The surface covered by this nanobody combines a largely nonpolar helical face with neighbouring strands and loops of a type III secretion system chaperone from Pandoraea. Every structure and binding outcome described here is computed, not measured.

Target sequence: MNYTYVQEIVAACCRHASPQHLFSDDNVAELPVDDGSTLAFEITDDALLVMRIFANSQSDGAELLALLEIANASHGWYLGISPGFSDHDQRPMLFVRLDDSEIDFASVQCAIDTLNEAYRRWQHRVAMRDANSSDI

Starting nanobody: QVQLQESGGGLVQAGGSLRLSCKASGITLSLLLMTWYRQAPGKERELVALILTDGQTVTVDSVKGRFTISRDNVQNTVYLEMNNLKPEDTAVYYCNALRFYYGNNYWGQGTQVTVSS

Here is the predicted structure of the unmutated complex.
């Protein structure tokens, strides 16, 4: 793994001026999104994890079902996504794992875009369930 | 090494019942999000039911009231109780375990359920 190269690619994809300030000593970067979610990156020995971490709220079973349905549906997409939980506060998340050999600007941008679309679909599914529940 | 083994599938007539089991080794199921999926021939795999670590369960609308997911922590096993089975329930059923942290995702080999009319 070339950590400096990967940090520079991620900073470029996120339009961040300083790769060194973006990443912690643990090779983790977290960028809050206006919708309350977090776009996060973790560089390991053999991969880059690109993560969309959901807002810190108690997981509703129905919201978690929607998250798992989106992740499952992505199986047929160009870039599949996986469900997970954040390490320290156990927030639900969706993520893409890019192996060391796959990491470039295009692959990282594709992962970010895929996770953004997946989160938008999750928001829509949750909103449609709320509309149906309030259908008097 | 982590292994999930489904069992309890088979051939049953419409209106019948089956109980699927997913027994784990190498990992403690009570610490995991456990999910049942199914895949019919020529169709996309779909969620059926899930059980959270706190014991809360959720089922999809197409099987609500007919299928029940449960967990036995002593036997380290998750069950899917299927009642009032219909031909459209015919599929291979897979159990899945999602570990907290790092997103490790484990799958069983699947068990066939066939519902004849």
């Amino acid at each position: 793994m070339n950590y400096t190269y990967v940090q520079e690619i991620v900073a470029a994809c996120c339009r961040h001026a300083s790769p060194q300030h973006l990443f912690s000593d643990d090779n983790v970067a977290e960028l809050p999104v206006d919708d309350g979610s977090t776009l996060a990156f973790e560089i390991t020995d053999d991969a880059l994890l690109v993560m969309r971490i959901f807002a810190n709220s108690q997981s509703d079973g129905a919201e978690l079902l929607a998250l798992l349905e989106i992740a499952n549906a992505s199986h047929g997409w160009y870039l599949g996504i996986s469900p997970g939980f954040s390490d320290h506060d156990q927030r639900p998340m969706l993520f893409v794992r890019l192996d060391d050999s796959e990491i470039d600007f295009a692959s990282v941008q594709c992962a970010i875009d895929t996770l953004n679309e997946a989160y938008r679909r999750w928001q829509h599914r949750v909103a449609m369930r709320d509309a149906n529940s309030s259908d008097i | 090494q982590v292994q999930l083994q489904e069992s309890g599938g088979g051939l049953v007539q419409a209106g019948g019942s089956l109980r699927l089991s997913c027994k784990a080794s190498g990992i403690t199921l009570s610490l995991l999000l456990m999910t049942w999926y199914r895949q019919a021939p020529g169709k996309e795999r779909e969620l059926v039911a899930l059980i959270l670590t706190d014991g809360q369960t959720v089922t999809v609308d197409s099987v609500k009231g007919r299928f029940t997911i449960s967990r036995d922590n002593v036997q380290n096993t998750v069950y899917l109780e299927m009642n009032n089975l219909k031909p459209e329930d015919t599929a291979v059923y897979y159990c899945n375990a999602l570990r907290f942290y790092y997103g490790n995702n484990y799958w069983g080999q699947g068990t066939q359920v066939t519902v004849s009319s």

Residues are numbered sequentially along each chain, not by an antibody scheme. Initially, the binder's framework and CDR2 cover the target helix around Leu64, Leu65, Leu68 and Asn72, while CDR3 lies over target Pro83 and Phe85. Each trial modifies the best design so far, called the parent, and is compared with it.

Trial 1 makes L33I+F100T. In the parent, Leu33 of CDR1 rests against target Leu68 and Phe85, and Phe100 of CDR3 also meets Phe85. In this variant, the predicted interaction with the target is weakened. Ile33 keeps Phe85 but loses Leu68, Thr100 touches Phe85 and forms a main-chain hydrogen bond with it, and binder Leu47 leaves target Glu69. Poorer nonpolar packing may be responsible, although the two replacements cannot be separated.

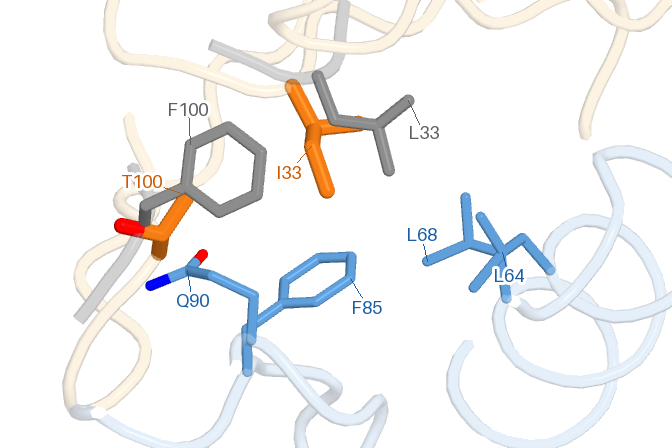
L33I+F100T is shown with old side chains in gray, new ones in orange, and target Leu64, Leu68, Phe85 and Gln90 in blue. Throughout, dashed lines are the polar contacts of just the one model drawn; only those that persist from model to model count as bonds in the text.

Trial 2 makes L33T alone, again replacing the leucine against target Leu68 and Phe85. The variant shows greatly reduced predicted binding. No reliable binding arrangement emerges, so its contacts cannot be assigned. Threonine is shorter and more polar than leucine and probably covers this hydrophobic patch poorly.

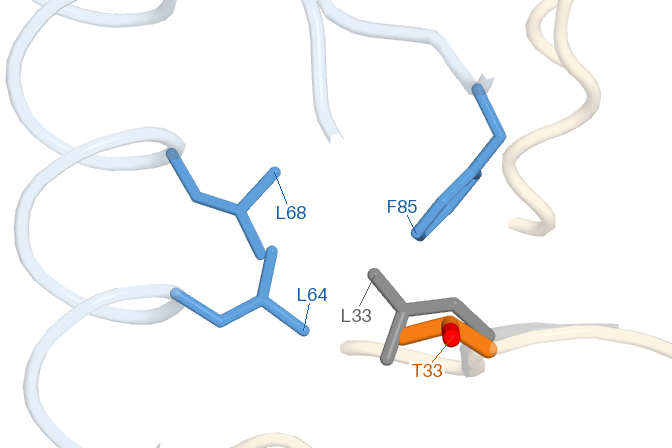
L33T is superimposed on the parent's pose, beside target Leu64, Leu68 and Phe85.

Trial 3 makes V58A+G103P. Val58 of CDR2 contacts target Gly61 and Leu65, while Gly103 of CDR3 grazes target Pro83, Gly84 and Phe95. The pair is predicted to favor complex formation, and the variant becomes the parent. Ala58 keeps the valine's partners, Pro103 has no persistent contact in this model, and binder Leu50 gains target Leu64. A closer fit to the helix or a stiffer CDR3 could each contribute.

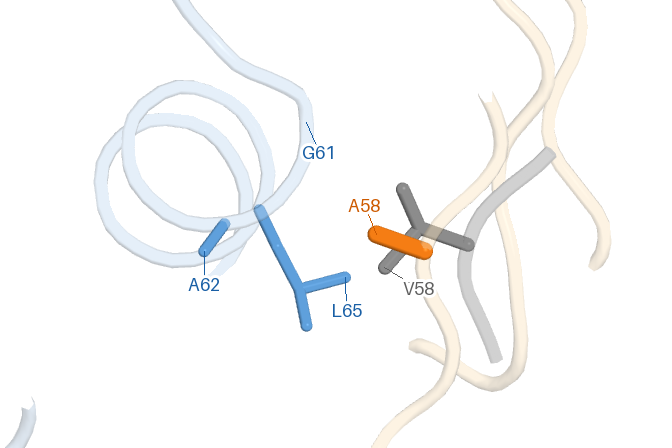
V58A is shown with target Gly61, Ala62 and Leu65.

Trial 4 makes F100N, replacing a ring that lies against target Phe85 and Gln90. After F100N, the computed affinity is about the same, and the parent is retained. Asn100 only brushes target Gly84, Phe85 and Asp87, which suggests that the ring's packing adds little.

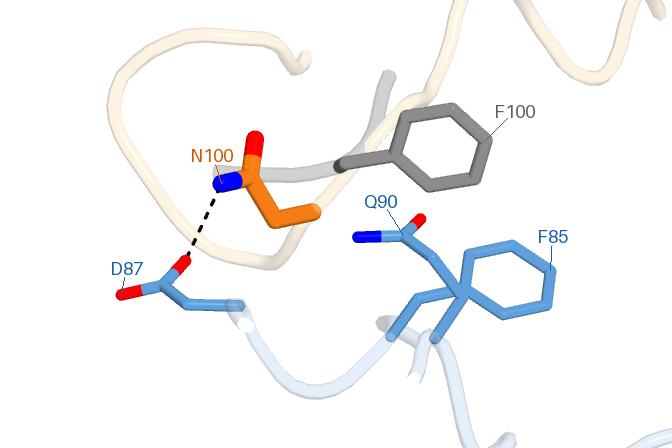
F100N is shown with target Phe85, Asp87 and Gln90.

Trial 5 makes R99Y+N105Q in CDR3, where Arg99 grazes target Phe85 and Asn105 has no lasting target contact. In this variant, the modelled interaction is strengthened, and both replacements are carried forward. Tyr99 remains marginal, whereas Gln105 reaches target Pro83; binder Leu33 loses a contact with target Leu64. Glutamine's extra length may help, but its effect is not isolated.

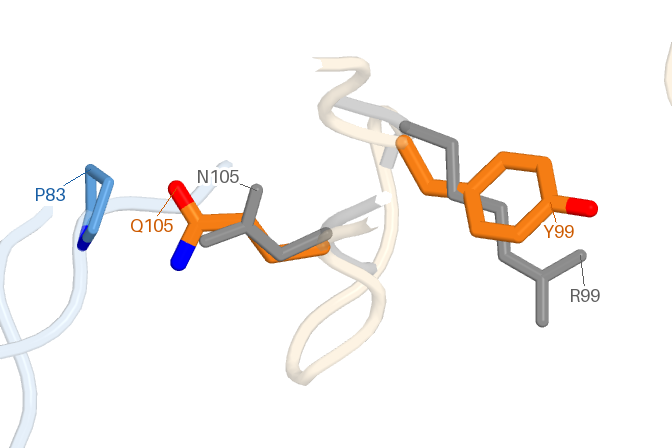
R99Y+N105Q is shown with target Pro83.

Trial 6 makes Y99R+Y101N. Binder Tyr99 skims target Phe85, and Tyr101 leans on target Asp87. The variant shows essentially unchanged predicted binding and is not adopted. Arg99 makes no consistent contact, and Asn101 only just reaches Phe85 and Asp87. Neither tyrosine appears essential, which points tentatively to Gln105 as the source of the preceding gain.

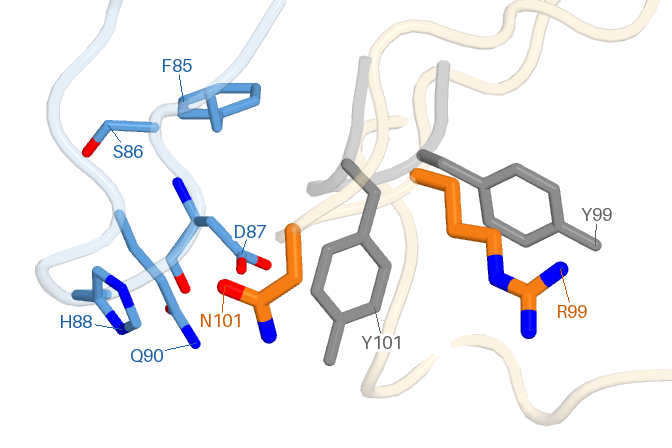
Y99R+Y101N is shown with target Phe85, Ser86, Asp87, His88 and Gln90.

Trial 7 makes L50M+P103L. Leu50 of CDR2 sits on target Leu64 and Leu65, and in this parent Pro103 meets target Phe95. The pair is expected to disfavor complex formation. Met50 adds target Gly61 and Leu68, and Leu103 adds target Met93. These wider contacts do not explain the result; greater flexibility at either position might offset them.

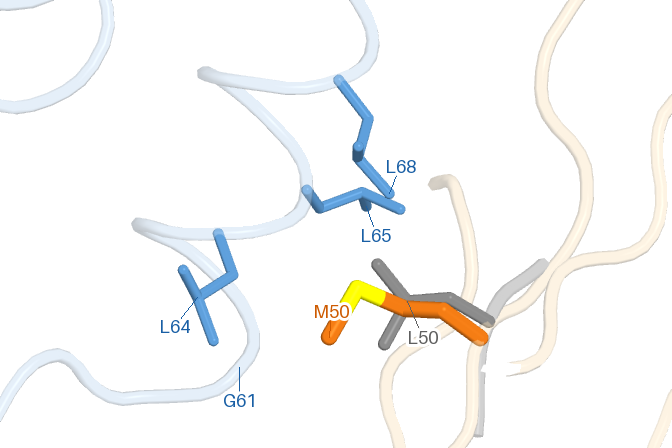
L50M is shown with target Gly61, Leu64, Leu65 and Leu68.

Trial 8 makes L33Q+Y101F, at binder residues touching target Phe85 and Asp87, respectively. After these replacements, the predicted affinity is far lower, and the complex cannot be modelled with confidence. By analogy with L33T, a polar group at the hydrophobic patch is the likelier cause, although Y101F is not tested alone.

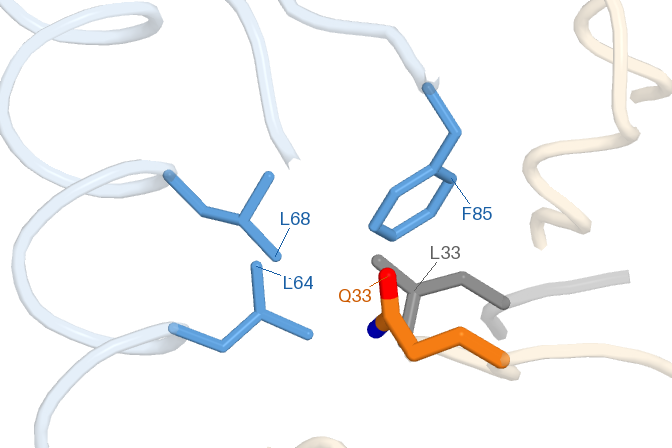
L33Q is shown with target Leu64, Leu68 and Phe85.

Trial 9 makes Q56E+F100S. Gln56 of CDR2 hydrogen-bonds to the backbone of target Gly61, and binder Phe100 contacts target Phe85 and Gln90. In this variant, the computed interaction is roughly preserved, and the parent stays. Glu56 keeps the bond in the model but lies against the like-charged target Asp60, while Ser100 hydrogen-bonds to target Asp87. The effects may be small or may cancel.

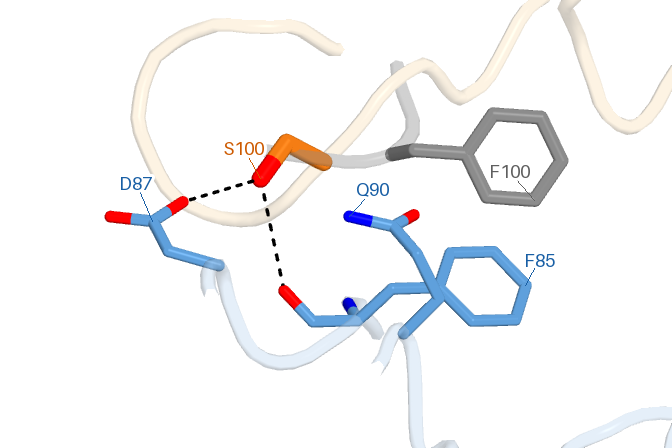
F100S is shown with target Phe85, Asp87 and Gln90.

Trial 10 makes L98M+F100L in CDR3. Leu98 covers target Pro83, Gly84 and Phe85, and Phe100 adjoins target Phe85 and Gln90. The variant shows reduced predicted binding. Both new residues keep those partners, and binder Leu33 gains target Leu64, so the contacts offer no explanation. Because position 100 tolerates asparagine, the flexible Met98 is the more plausible cause.

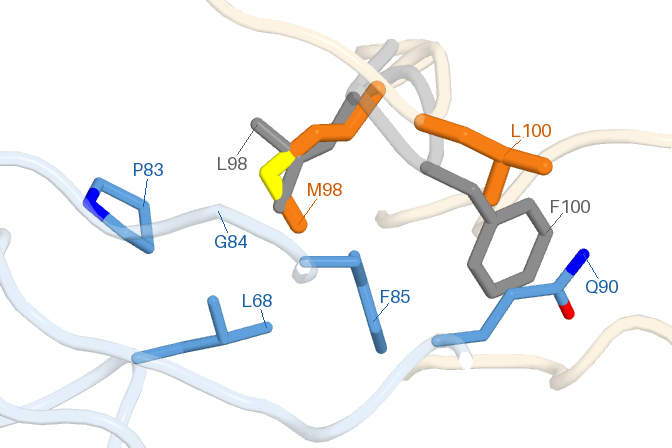
L98M+F100L is shown with target Leu68, Pro83, Gly84, Phe85 and Gln90.

Trial 11 makes L52G, removing a CDR2 side chain that touches target Ser59 and Leu64. L52G is predicted to leave complex formation largely unaffected and is not kept. Gly52 has no stable contact, but binder Thr35 gains target Leu68 and binder Leu47 gains target Asn72. Binder Gln56 trades its hydrogen bond to target Gly61 for packing. These adjustments may compensate for the missing leucine.

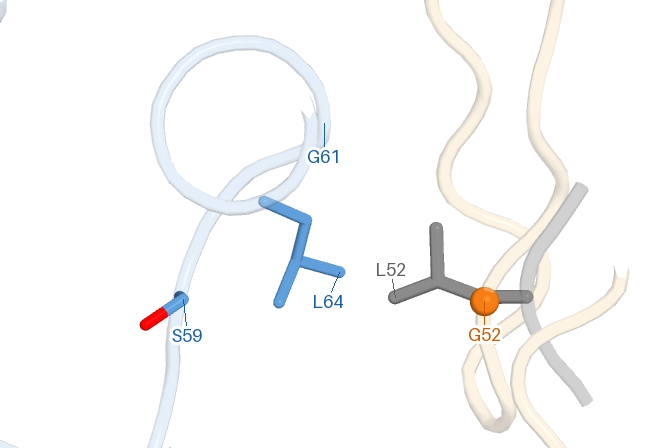
L52G is shown with target Ser59, Gly61 and Leu64.

Trial 12 makes L33M+L50I. Binder Leu33 contacts target Phe85, and binder Leu50 contacts target Leu64 and Leu65. After this pair, the modelled affinity is lower. Met33 extends to target Leu64 and Leu68, and Ile50 adds target Gly61, so lost contacts are not the explanation. Leucine's shape may fit better at one or both sites.

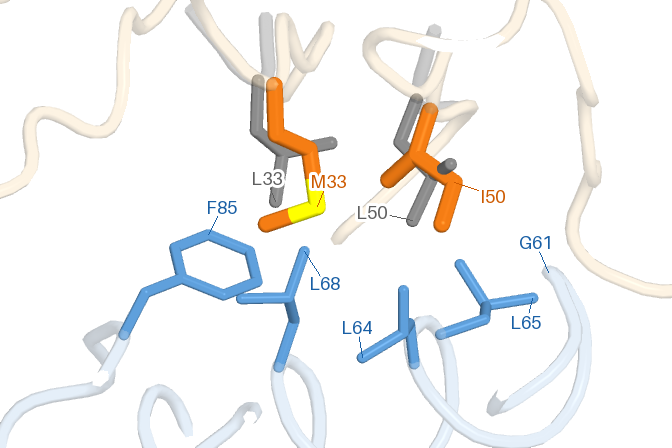
L33M+L50I is shown with target Gly61, Leu64, Leu65, Leu68 and Phe85.

Trial 13 makes Y102G in CDR3. Tyr102 hydrogen-bonds to target Glu42 and lies against target Leu49, Met51, Met93 and Phe95. In the Y102G variant, the predicted interaction is strengthened, making it the new parent. Gly102 forms a backbone-to-backbone hydrogen bond with target Phe85, binder Thr35 gains target Leu68, and binder Tyr101 takes over from Phe100 at target Gln90. Without a side chain here, the loop can probably settle more comfortably against the target strand.

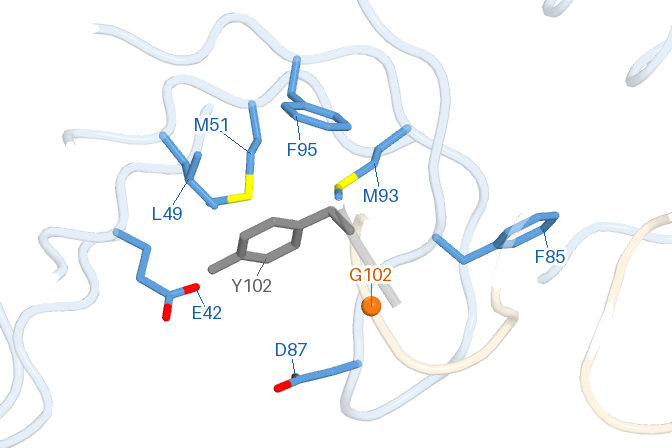
Y102G is shown with target Glu42, Leu49, Met51, Phe85, Met93 and Phe95.

Trial 14 makes G102K, at the glycine bonded to the main chain of target Phe85. The variant shows reduced computed binding. Lys102 forms a salt bridge with target Glu42, but the backbone bond disappears and binder Pro103 leaves target Phe95. Binder Leu98 gains target Gly84, and target Gln90 returns from binder Tyr101 to Phe100. The charge pair apparently does not repay the disturbance of the loop.

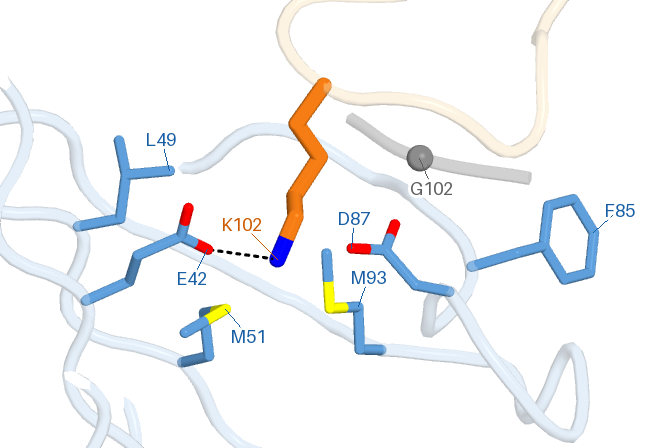
G102K is shown with target Glu42, Leu49, Met51, Phe85, Asp87 and Met93.

Trial 15 makes L33N, replacing the leucine on target Phe85. L33N is predicted to disfavor complex formation strongly, and no dependable placement of the binder is found. Asparagine resembles leucine in size and branching, so its polarity is the probable problem.

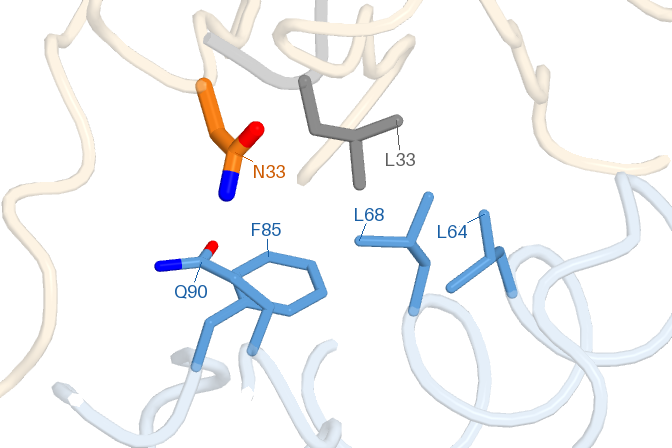
L33N is shown with target Leu64, Leu68, Phe85 and Gln90.

Trial 16 makes F100Y, adding a hydroxyl to a ring that rests on target Phe85. After F100Y, the expected affinity is about the same, and the parent is retained. Tyr100 keeps that contact, and its hydroxyl seems to add nothing.

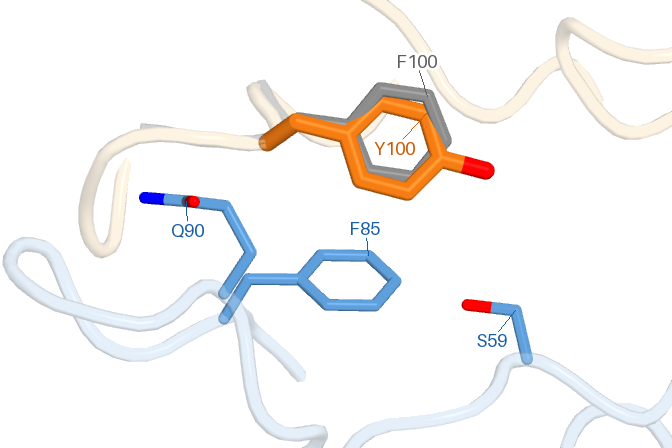
F100Y is shown with target Ser59, Phe85 and Gln90.

Trial 17 makes T28S+F100Y. Thr28 of CDR1 has no regular target partner, while binder Phe100 touches target Phe85. In this variant, the modelled interaction is approximately preserved, and neither replacement is kept. Ser28 remains unengaged and Tyr100 stays on Phe85. Binder Gly102 loses its backbone bond, suggesting that this bond alone does not account for glycine's advantage.

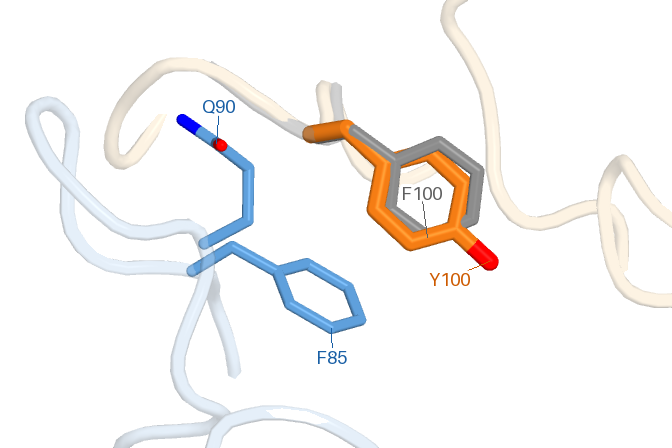
F100Y is shown with target Phe85 and Gln90.

Trial 18 makes Y99F+G102L. Binder Tyr99 grazes target Phe85, and Gly102 bonds to that residue's backbone. The variant shows reduced predicted binding. Phe99 remains marginal, while Leu102 exchanges the bond for contact with target Leu49 and Phe95. Binder Asn104 gains a hydrogen bond to the backbone of target Pro83, but binder Thr35 and Pro103 lose target Leu68 and Phe95, respectively. As with lysine, bulk at position 102 may displace the loop, although Y99F could contribute.

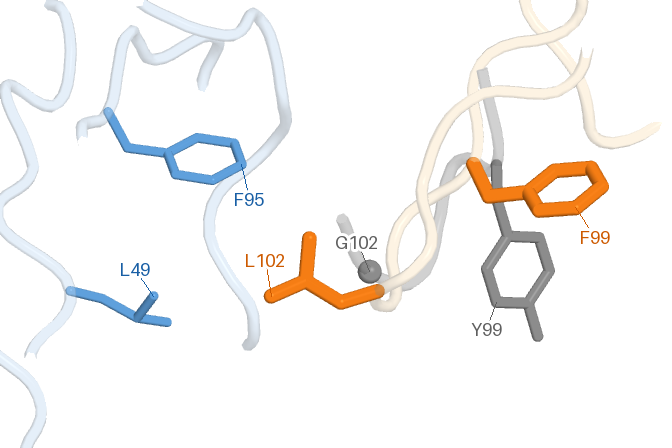
Y99F+G102L is shown with target Leu49 and Phe95, with the parent superimposed on the variant's pose.

The best design is that of trial 13, carrying V58A+R99Y+Y102G+G103P+N105Q. Its predicted binding is far better than that of the starting nanobody, and its interface is modelled with confidence.

Final sequence: QVQLQESGGGLVQAGGSLRLSCKASGITLSLLLMTWYRQAPGKERELVALILTDGQTATVDSVKGRFTISRDNVQNTVYLEMNNLKPEDTAVYYCNALYFYGPNQYWGQGTQVTVSS

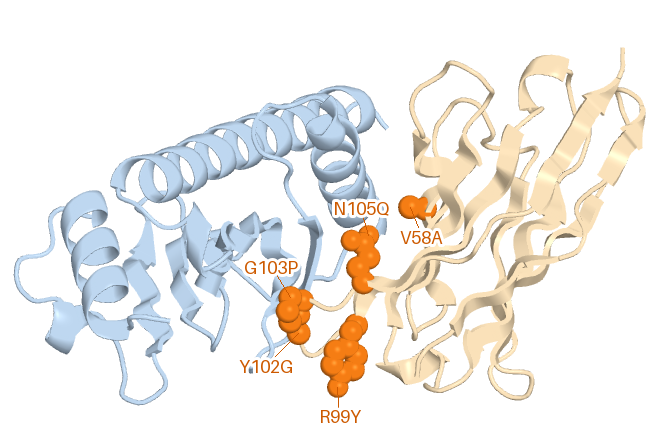
The final complex is shown with the target in pale blue, the binder in pale orange, and side chains that differ from the start as orange spheres.

The predictions favor nonpolar coverage of target Leu64, Leu65, Leu68 and Phe85. The clearest preference is for leucine at binder position 33: every variant with a polar residue there fares far worse. Leucine also appears preferable at binder positions 50 and 98, although that evidence comes from paired replacements. Binder Thr35, Leu47 and Val60 help cover the helix, and binder Tyr37 and Arg45 engage target Asn72, but none of these is varied.

Against the target strands, the predictions favor glycine at binder position 102 over tyrosine, lysine or leucine. They also favor a small Ala58 on the helix together with Pro103 near target Phe95, and Tyr99 together with a Gln105 that reaches target Pro83. Binder positions 52 and 100 tolerate substantial change, and positions 28, 56, 99 and 101 seem permissive in the pairs that leave predicted binding unchanged. The models argue against polarity at 33, bulk at 102, and exchanging the leucines at 33, 50 and 98 for other hydrophobic residues, even ones that touch more of the target.